The starting design was an antibody Fv directed at the ribonuclease P protein subunit p14-like protein of Hydra vulgaris. All structures and outcomes described here were computed rather than measured, and real binding may differ.

Target sequence: MGKKKNVDNSITLLVHLELEDATQLTQFEYECAILSALESLHGQIGSAINFDIESYDQSFAKLTLNKSDMIKFWSALSLYGYYEGKRCAFRVAYDCQKINH

Starting design: VH: EVQLQESGPSLVKPSQTLSLTCSVTGDSITSGYWSWIRKFPGNKLEYMGYIISTGLTIYHPSLKSRISITRDTSKNQYYLQLNSVTTEDTATYYCASALGGVWGAGTTVTVSS VL: DIVLTQSPATLSVTPGDSVSLSCRASQSRGNQLHWYQQKSHESPRLLIKYASTRVSGIPSRFSGSGSGTDFTLSINSVETEDFGMYFCQQPSARLHTFGGGTKLEIK

In silico complex, binder last:
């Protein structure tokens, strides 16, 4: 039985969450903020998007997801401006080290 | 001090809806996240789902078609509904706070004709 | 889904023995793994959070180690009150999952 290997349909993003009061989030709380952003813009379709956290430190994560979800993911995070009554900003970028042919 | 207490029926017939209430004191259910967990005969634990501070719910995939977790912030209570139960849903049901690991005492629900 | 595999399923020991319980995750978790104890007729109790951080009030004979996919709960000099079930749990915002548990029983 074979599992998918070397799937070219995944992408790695660098995602930083900034809060107005510099509150430090646990990884779980950070993931909840992402899920809330996805649900806010796209409803259950957004919150059903799969992503994996490769590394996390102080609201800064490297994560992977399916390329087909990238536009929904990136747009939801970019447009999300408040979390738990505080202004916030997600900063999203490609991980250039993961981009290859 | 945070305390959680489950309430609801101890016996439910197959095909009916199981409805449970968790009453929370000592913290607001609008902060953190609040979950339902069950323990089957044979000592297996299953995280059924939870509700986070924004009201977003996350459910176990195998339950997604028949589970609902809701809350009433004015009563500081949150709820489990599990539709179309079978004898395989016989378990001890717990409500729990994620933060600090506070659990209710649990309530045993038997699904039997 | 992230699958947690606990071994052994049952561990029979005499009070005073030191033991190690294993939890293996199907995907890397970093330090995102917790350990719970559940005695008969009691609610689960959190022992160790984030792989190695003992919760306040938990006796020092309990310790956790490991990262990534392989995690260990150690009990140094088991006491009679320690017999019961032990579960590992991973806290994904997508869905928390539990391991199948290890029963610690008196020999």
């Amino acid at each position: 039985m074979g599992k998918k290997k070397n799937v070219d349909n995944s992408i790695t993003l660098l995602v930083h969450l900034e809060l107005e009061d510099a509150t430090q989030l646990t990884q779980f709380e950070y993931e909840c903020a992402i899920l809330s952003a996805l649900e806010s813009l796209h409803g259950q379709i957004g919150s059903a998007i799969n992503f994996d956290i490769e590394s996390y430190d102080q609201s800064f994560a490297k994560l992977t997801l399916n390329k087909s979800d990238m536009i929904k993911f990136w747009s939801a995070l970019s447009l999300y401006g408040y979390y738990e009554g505080k202004r916030c900003a997600f900063r999203v970028a490609y991980d250039c080290q993961k981009i290859n042919h | 001090e945070v305390q959680l207490q489950e309430s609801g029926p101890s016996l439910v017939k197959p095909s009916q809806t199981l409805s449970l209430t968790c009453s929370v004191t000592g913290d607001s259910i609008t902060s953190g996240y609040w979950s339902w967990i069950r323990k089957f005969p044979g000592n297996k634990l299953e995280y059924m789902g939870y509700i986070i501070s924004t009201g977003l719910t996350i459910y176990h995939p195998s339950l997604k078609s028949r589970i609902s977790i809701t809350r009433d912030t004015s009563k500081n209570q949150y709820y489990l509904q599990l539709n179309s139960v079978t004898t395989e849903d016989t378990a001890t049901y717990y409500c729990a706070s994620a933060l600090g690991g506070v659990w209710g005492a649990g309530t045993t629900v038997t699904v039997s004709s | 889904d992230i699958v947690l595999t606990q071994s052994p399923a049952t561990l029979s020991v005499t009070p005073g023995d030191s033991v190690s319980l294993s939890c293996r995750a199907s995907q890397s978790r970093g330090n995102q793994l917790h350990w719970y104890q559940q005695k008969s007729h009691e609610s689960p109790r959190l022992l160790i959070k984030y792989a190695s951080t003992r919760v306040s009030g938990i006796p020092s004979r309990f310790s956790g180690s490991g990262s990534g996919t392989d995690f260990t709960l150690s009990i140094n000099s088991v006491e009679t009150e320690d017999f019961g079930m032990y579960f590992c749990q991973q806290p994904s915002a997508r869905l928390h999952t539990f391991g199948g548990g290890t029963k610690l029983e008196i020999k």

HC and LC mark the binder's heavy and light chains, each numbered sequentially. The Fv sat against a target helix, with HC Tyr33, HC Tyr50, LC Ala93 and LC His96 gathered around target Phe28. The second HC binding loop, CDR-H2, covered target Cys32, Leu35, Ser36 and Glu39 and reached the loop bearing Tyr83 and Glu84. The third LC loop, CDR-L3, met target Glu31 and the backbone near Ile49.

## Mutant 1: LC Q32E

The predicted affinity with LC Q32E showed no real departure from the baseline, the best design so far. In CDR-L1, Gln32 had rested against target Gln27. Glutamate kept that contact and hydrogen-bonded to the backbone of target Gln27 and Phe28, while LC Tyr50 reached target Thr26. The cost of stripping water from a charge may have offset these additions.

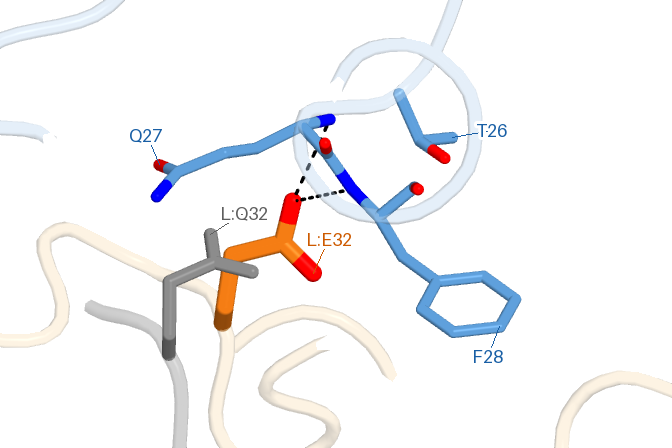
LC Q32E, with the old side chain gray, the new one orange, and target Thr26, Gln27 and Phe28 blue. Throughout, dashed lines are the polar contacts of just the one model drawn; the description keeps to bonds found in a majority of the models.

## Mutant 2: LC R94Y

With LC R94Y, the target was expected to be held far more weakly. LC Arg94 had hydrogen-bonded to the backbone of target Ser47 and Ile49, and the mutant could not be placed reliably. A rigid aromatic ring was probably a poor substitute for a long, flexible hydrogen-bond donor.

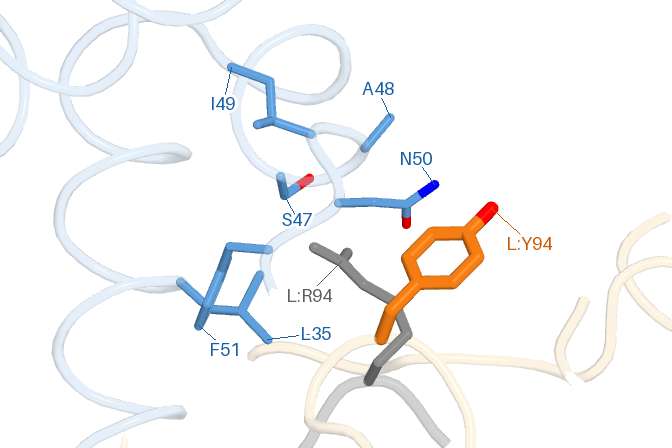
LC R94Y with target Leu35 and Ser47 through Phe51.

## Mutant 3: LC A93E

The binder bearing LC A93E was predicted to stick far worse than the baseline. LC Ala93 had nestled against target Phe28, Glu31 and Cys32, its backbone hydrogen-bonded to Glu31. No dependable pose emerged, but repulsion between the new carboxylate and target Glu31 was a plausible cause.

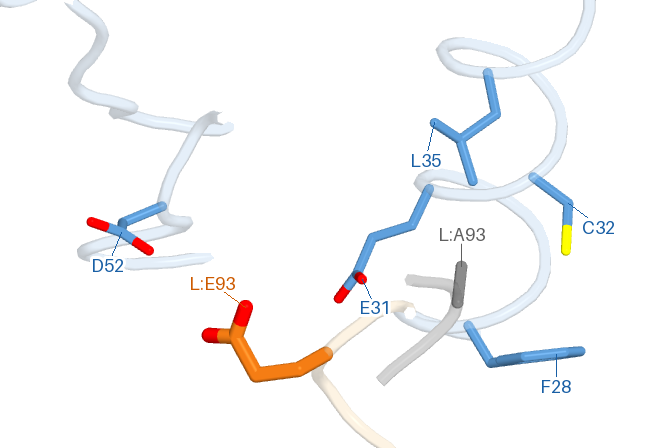
LC A93E laid onto the earlier design's pose, with target Phe28, Glu31, Cys32, Leu35 and Asp52.

## Mutant 4: LC Q32E and P91L

Together, LC Q32E and P91L were computed to be about neutral for binding. The extra contacts seen with Q32E alone returned, and LC Leu91 packed against target Phe28, which proline had only grazed. Added contact again brought no clear benefit, and the starting design remained the baseline.

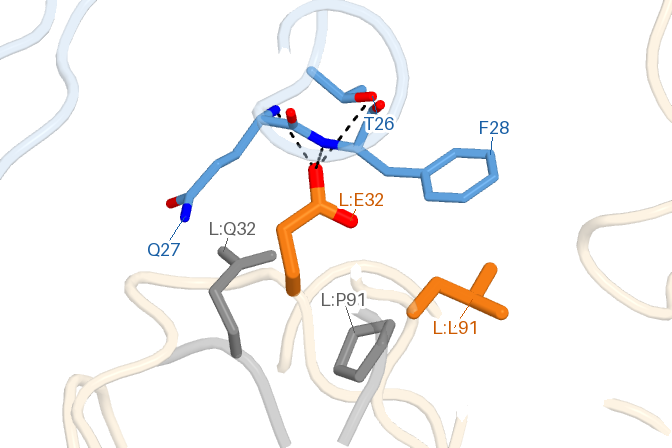
LC Q32E and P91L with target Thr26, Gln27 and Phe28.

## Mutant 5: LC P91A and A93I

As for LC P91A with A93I, the modelled binder ended up binding about as well as before. LC Ala91 made no lasting target contact. LC Ile93 extended alanine's packing to target Leu35 but lost the backbone hydrogen bond to Glu31, while the HC Gly32 backbone gained one to target Glu84. These changes may have cancelled out.

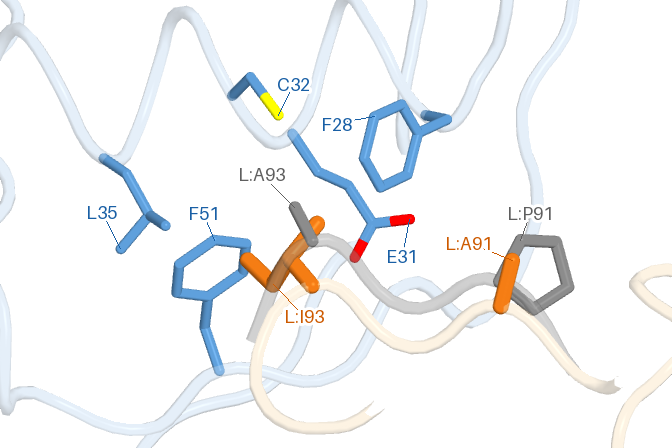
LC P91A and A93I with target Phe28, Glu31, Cys32, Leu35 and Phe51.

## Mutant 6: HC L56Y

Relative to the baseline, HC L56Y was predicted to disfavor complex formation. In CDR-H2, Leu56 had lain against target Leu35 and Glu39. The mutant's placement was uncertain, though the larger, more polar tyrosine may have fitted this helical surface less well.

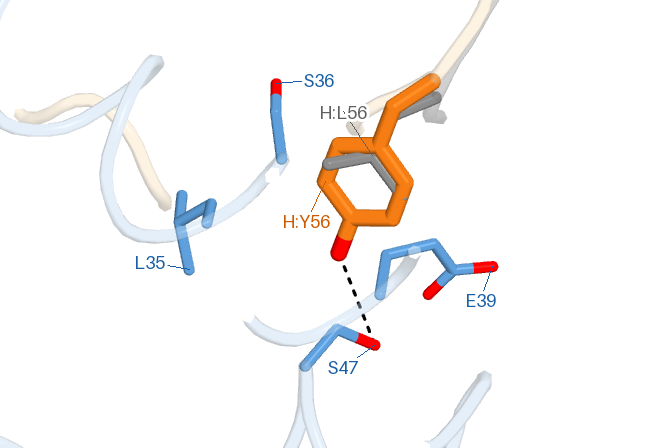
HC L56Y with target Leu35, Ser36, Glu39 and Ser47.

## Mutant 7: LC S92D and R94K

Predicted affinity improved with LC S92D and R94K, and this mutant became the baseline. LC Lys94 kept arginine's backbone partners, target Ser47 and Ile49, added Ala48, and leaned on Leu35. LC Ser92 had only brushed target Phe28 and Glu31, and aspartate put a like charge near Glu31, normally a liability. The contacts made lysine the likelier contributor, but neither mutation was tested alone.

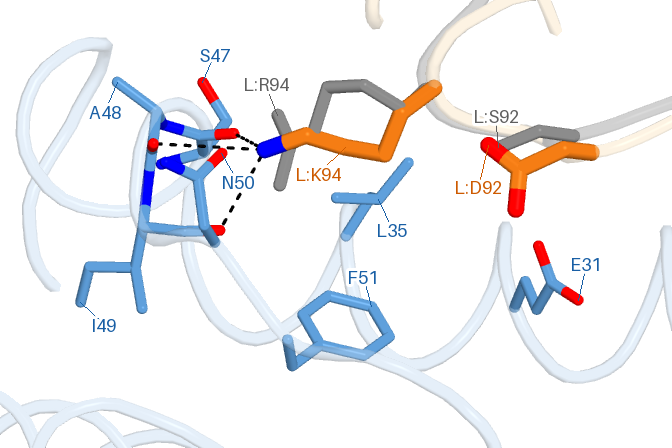
LC S92D and R94K with target Glu31, Leu35 and Ser47 through Phe51.

## Mutant 8: HC Y50F and L56N

Adopting HC Y50F and L56N was expected to loosen the hold on the target greatly. In the baseline, HC Tyr50 touched target Phe28 and Cys32, and HC Leu56 covered target Leu35 and Glu39. The mutant had no trustworthy pose. The lost hydroxyl, the exchange of leucine for a polar amide, or both could have been responsible.

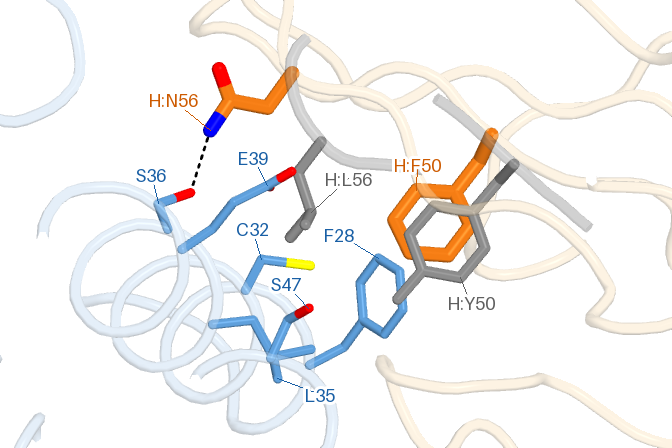
HC Y50F and L56N with target Phe28, Cys32, Leu35 and Glu39.

## Mutant 9: HC Y50W

The binder carrying HC Y50W was predicted to stick less well than the baseline. Tryptophan still met target Phe28 but lost tyrosine's contact with Cys32, suggesting that the larger ring system sat less comfortably against the helix.

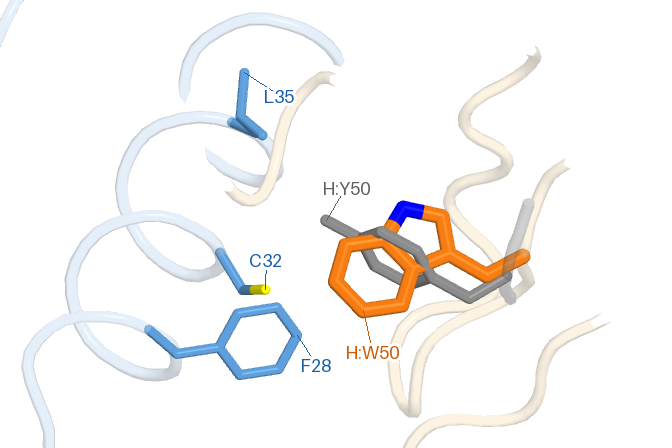
HC Y50W with target Phe28, Cys32 and Leu35.

## Mutant 10: HC A98I and LC P91L

HC A98I with LC P91L was a computed gain for binding, and both were carried forward. In CDR-H3, Ile98 contacted target Phe28 as alanine had, but with more nonpolar surface to offer. LC Leu91 made no steady contact, whereas proline had grazed that ring. Since P91L had added little alongside Q32E, better filling by isoleucine was a reasonable but untested explanation.

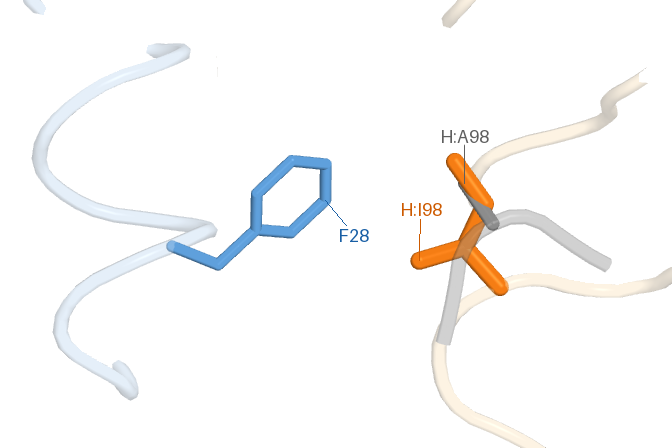
HC A98I with target Phe28.

## Mutant 11: HC T54R and I58Y

With HC T54R and I58Y, the modelled binder ended up binding far worse. HC Thr54 had hydrogen-bonded to target Ser36 and fitted against Ser36 and Tyr83, while HC Ile58 scarcely reached target Leu35. The mutant could not be positioned with confidence. Two bulkier residues may have crowded CDR-H2, but their effects could not be separated.

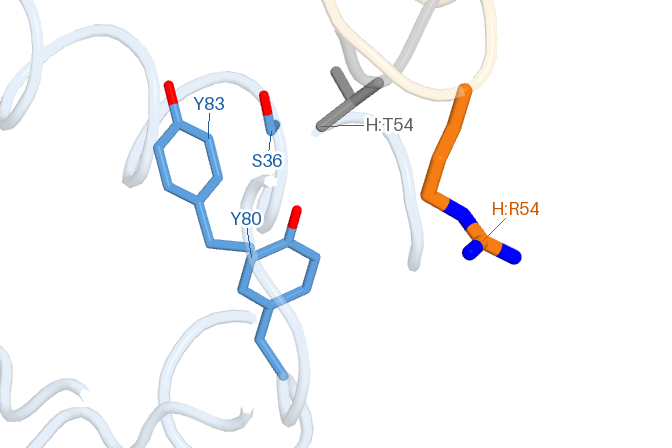
HC T54R with target Ser36, Tyr80 and Tyr83.

## Mutant 12: HC Y33T

Compared with the baseline, HC Y33T was predicted to make complex formation less favorable. In CDR-H1, Tyr33 by now spanned target Phe28, Glu29 and Cys32 and hydrogen-bonded to Tyr83 and Glu84. Threonine retained only the Phe28 contact, apparently being too short to bridge helix and loop.

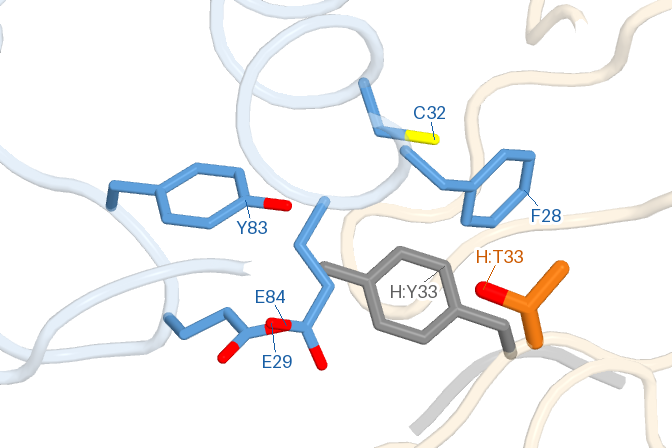
HC Y33T with target Phe28, Glu29, Cys32, Tyr83 and Glu84.

## Mutant 13: LC H96L

Predicted affinity rose sharply with LC H96L, which joined the baseline. Both histidine and leucine at this CDR-L3 position lay against target Phe28, but the nonpolar leucine probably suited the ring's surroundings better. LC Leu91 now also met Phe28, and HC Ser53 gained a hydrogen bond to target Tyr83. LC Lys94 traded its bond to the backbone of target Ile49 for one to that of Phe51.

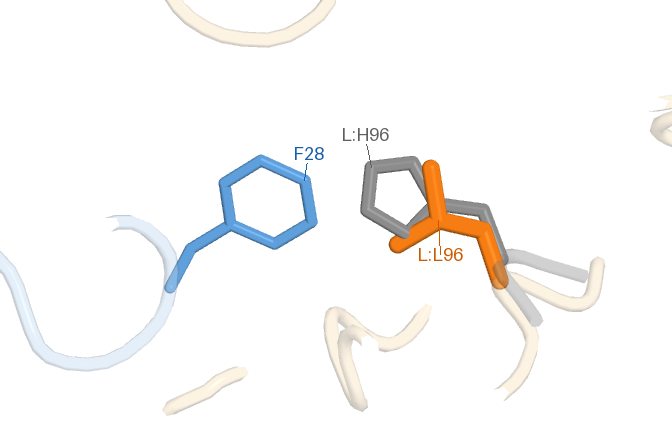
LC H96L with target Phe28.

## Mutant 14: HC Y50R and LC A93P

With HC Y50R and LC A93P, the target was expected to be held much more weakly. HC Arg50 only skimmed target Phe28 and Cys32, though tyrosine's contact had also been slight in this baseline. LC Pro93 added packing against target Leu35 but lost the backbone hydrogen bond to Glu31. HC Ile52 left target Cys32, and HC Ser53 lost its bond to target Tyr83 and its packing against Glu84.

New contacts, including a salt bridge from LC Arg29 to target Glu31, did not compensate. Because the A93I mutant had lost the same backbone bond without an overall penalty, a charge near Phe28 or proline's rigidity seemed a likelier cause, though neither was isolated.

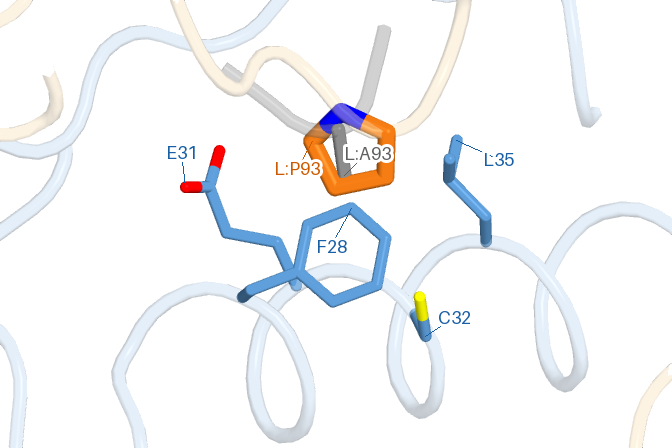
LC A93P with target Phe28, Glu31, Cys32 and Leu35.

## Mutant 15: LC Q32E

Bearing LC Q32E in this newer background, the binder was predicted to stick about as well as the baseline, which was kept. Glutamate again added bonds to the backbone of target Gln27 and Phe28. HC Tyr50 reached target Cys32, and LC Arg29 engaged target Gln27 and Glu31. Perhaps balancing these gains, HC Ile52 lost target Cys32 and HC Ser53 lost its bond to target Tyr83.

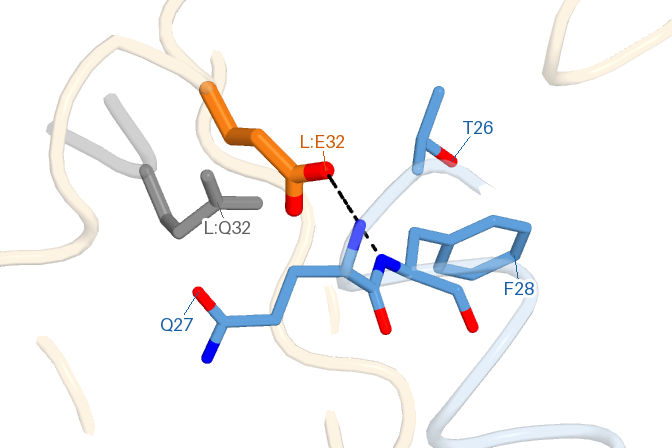
LC Q32E with target Thr26, Gln27 and Phe28.

## The resulting design and the target's preferences

The best design was mutant 13, carrying HC A98I and LC P91L, S92D, R94K and H96L. It was predicted to bind far better than the starting design, with a confidently modelled interface.

Final design: VH: EVQLQESGPSLVKPSQTLSLTCSVTGDSITSGYWSWIRKFPGNKLEYMGYIISTGLTIYHPSLKSRISITRDTSKNQYYLQLNSVTTEDTATYYCASILGGVWGAGTTVTVSS VL: DIVLTQSPATLSVTPGDSVSLSCRASQSRGNQLHWYQQKSHESPRLLIKYASTRVSGIPSRFSGSGSGTDFTLSINSVETEDFGMYFCQQLDAKLLTFGGGTKLEIK

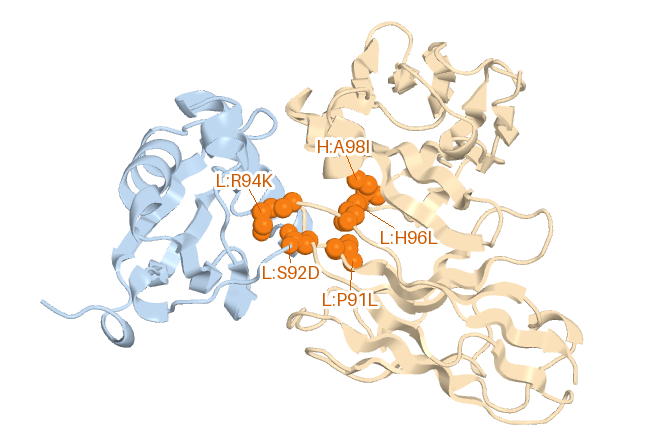
The final complex, with the target pale blue, the binder pale orange, and side chains that differ from the start as orange spheres.

Above all, the predictions favored a nonpolar enclosure for target Phe28. Leucine at LC 96 had the clearest support, with isoleucine at HC 98 and leucine at LC 91 supported as a pair. Around this core they favored tyrosine at HC 33 to bridge helix and loop, leucine at HC 56 against target Leu35, and a flexible, positively charged donor at LC 94 for the target backbone. LC 93 suited alanine, and tolerated isoleucine alongside P91A. Threonine at HC 54 seemed worth keeping for target Ser36, although it was changed only in a pair.

The predictions argued against glutamate at LC 93, tyrosine at LC 94 or HC 56, tryptophan in place of HC Tyr50, and a short side chain at HC 33. Extra hydrogen bonds from LC 32 brought no predicted gain, so matching the chemistry around target Phe28 appeared to matter more than simply adding contacts.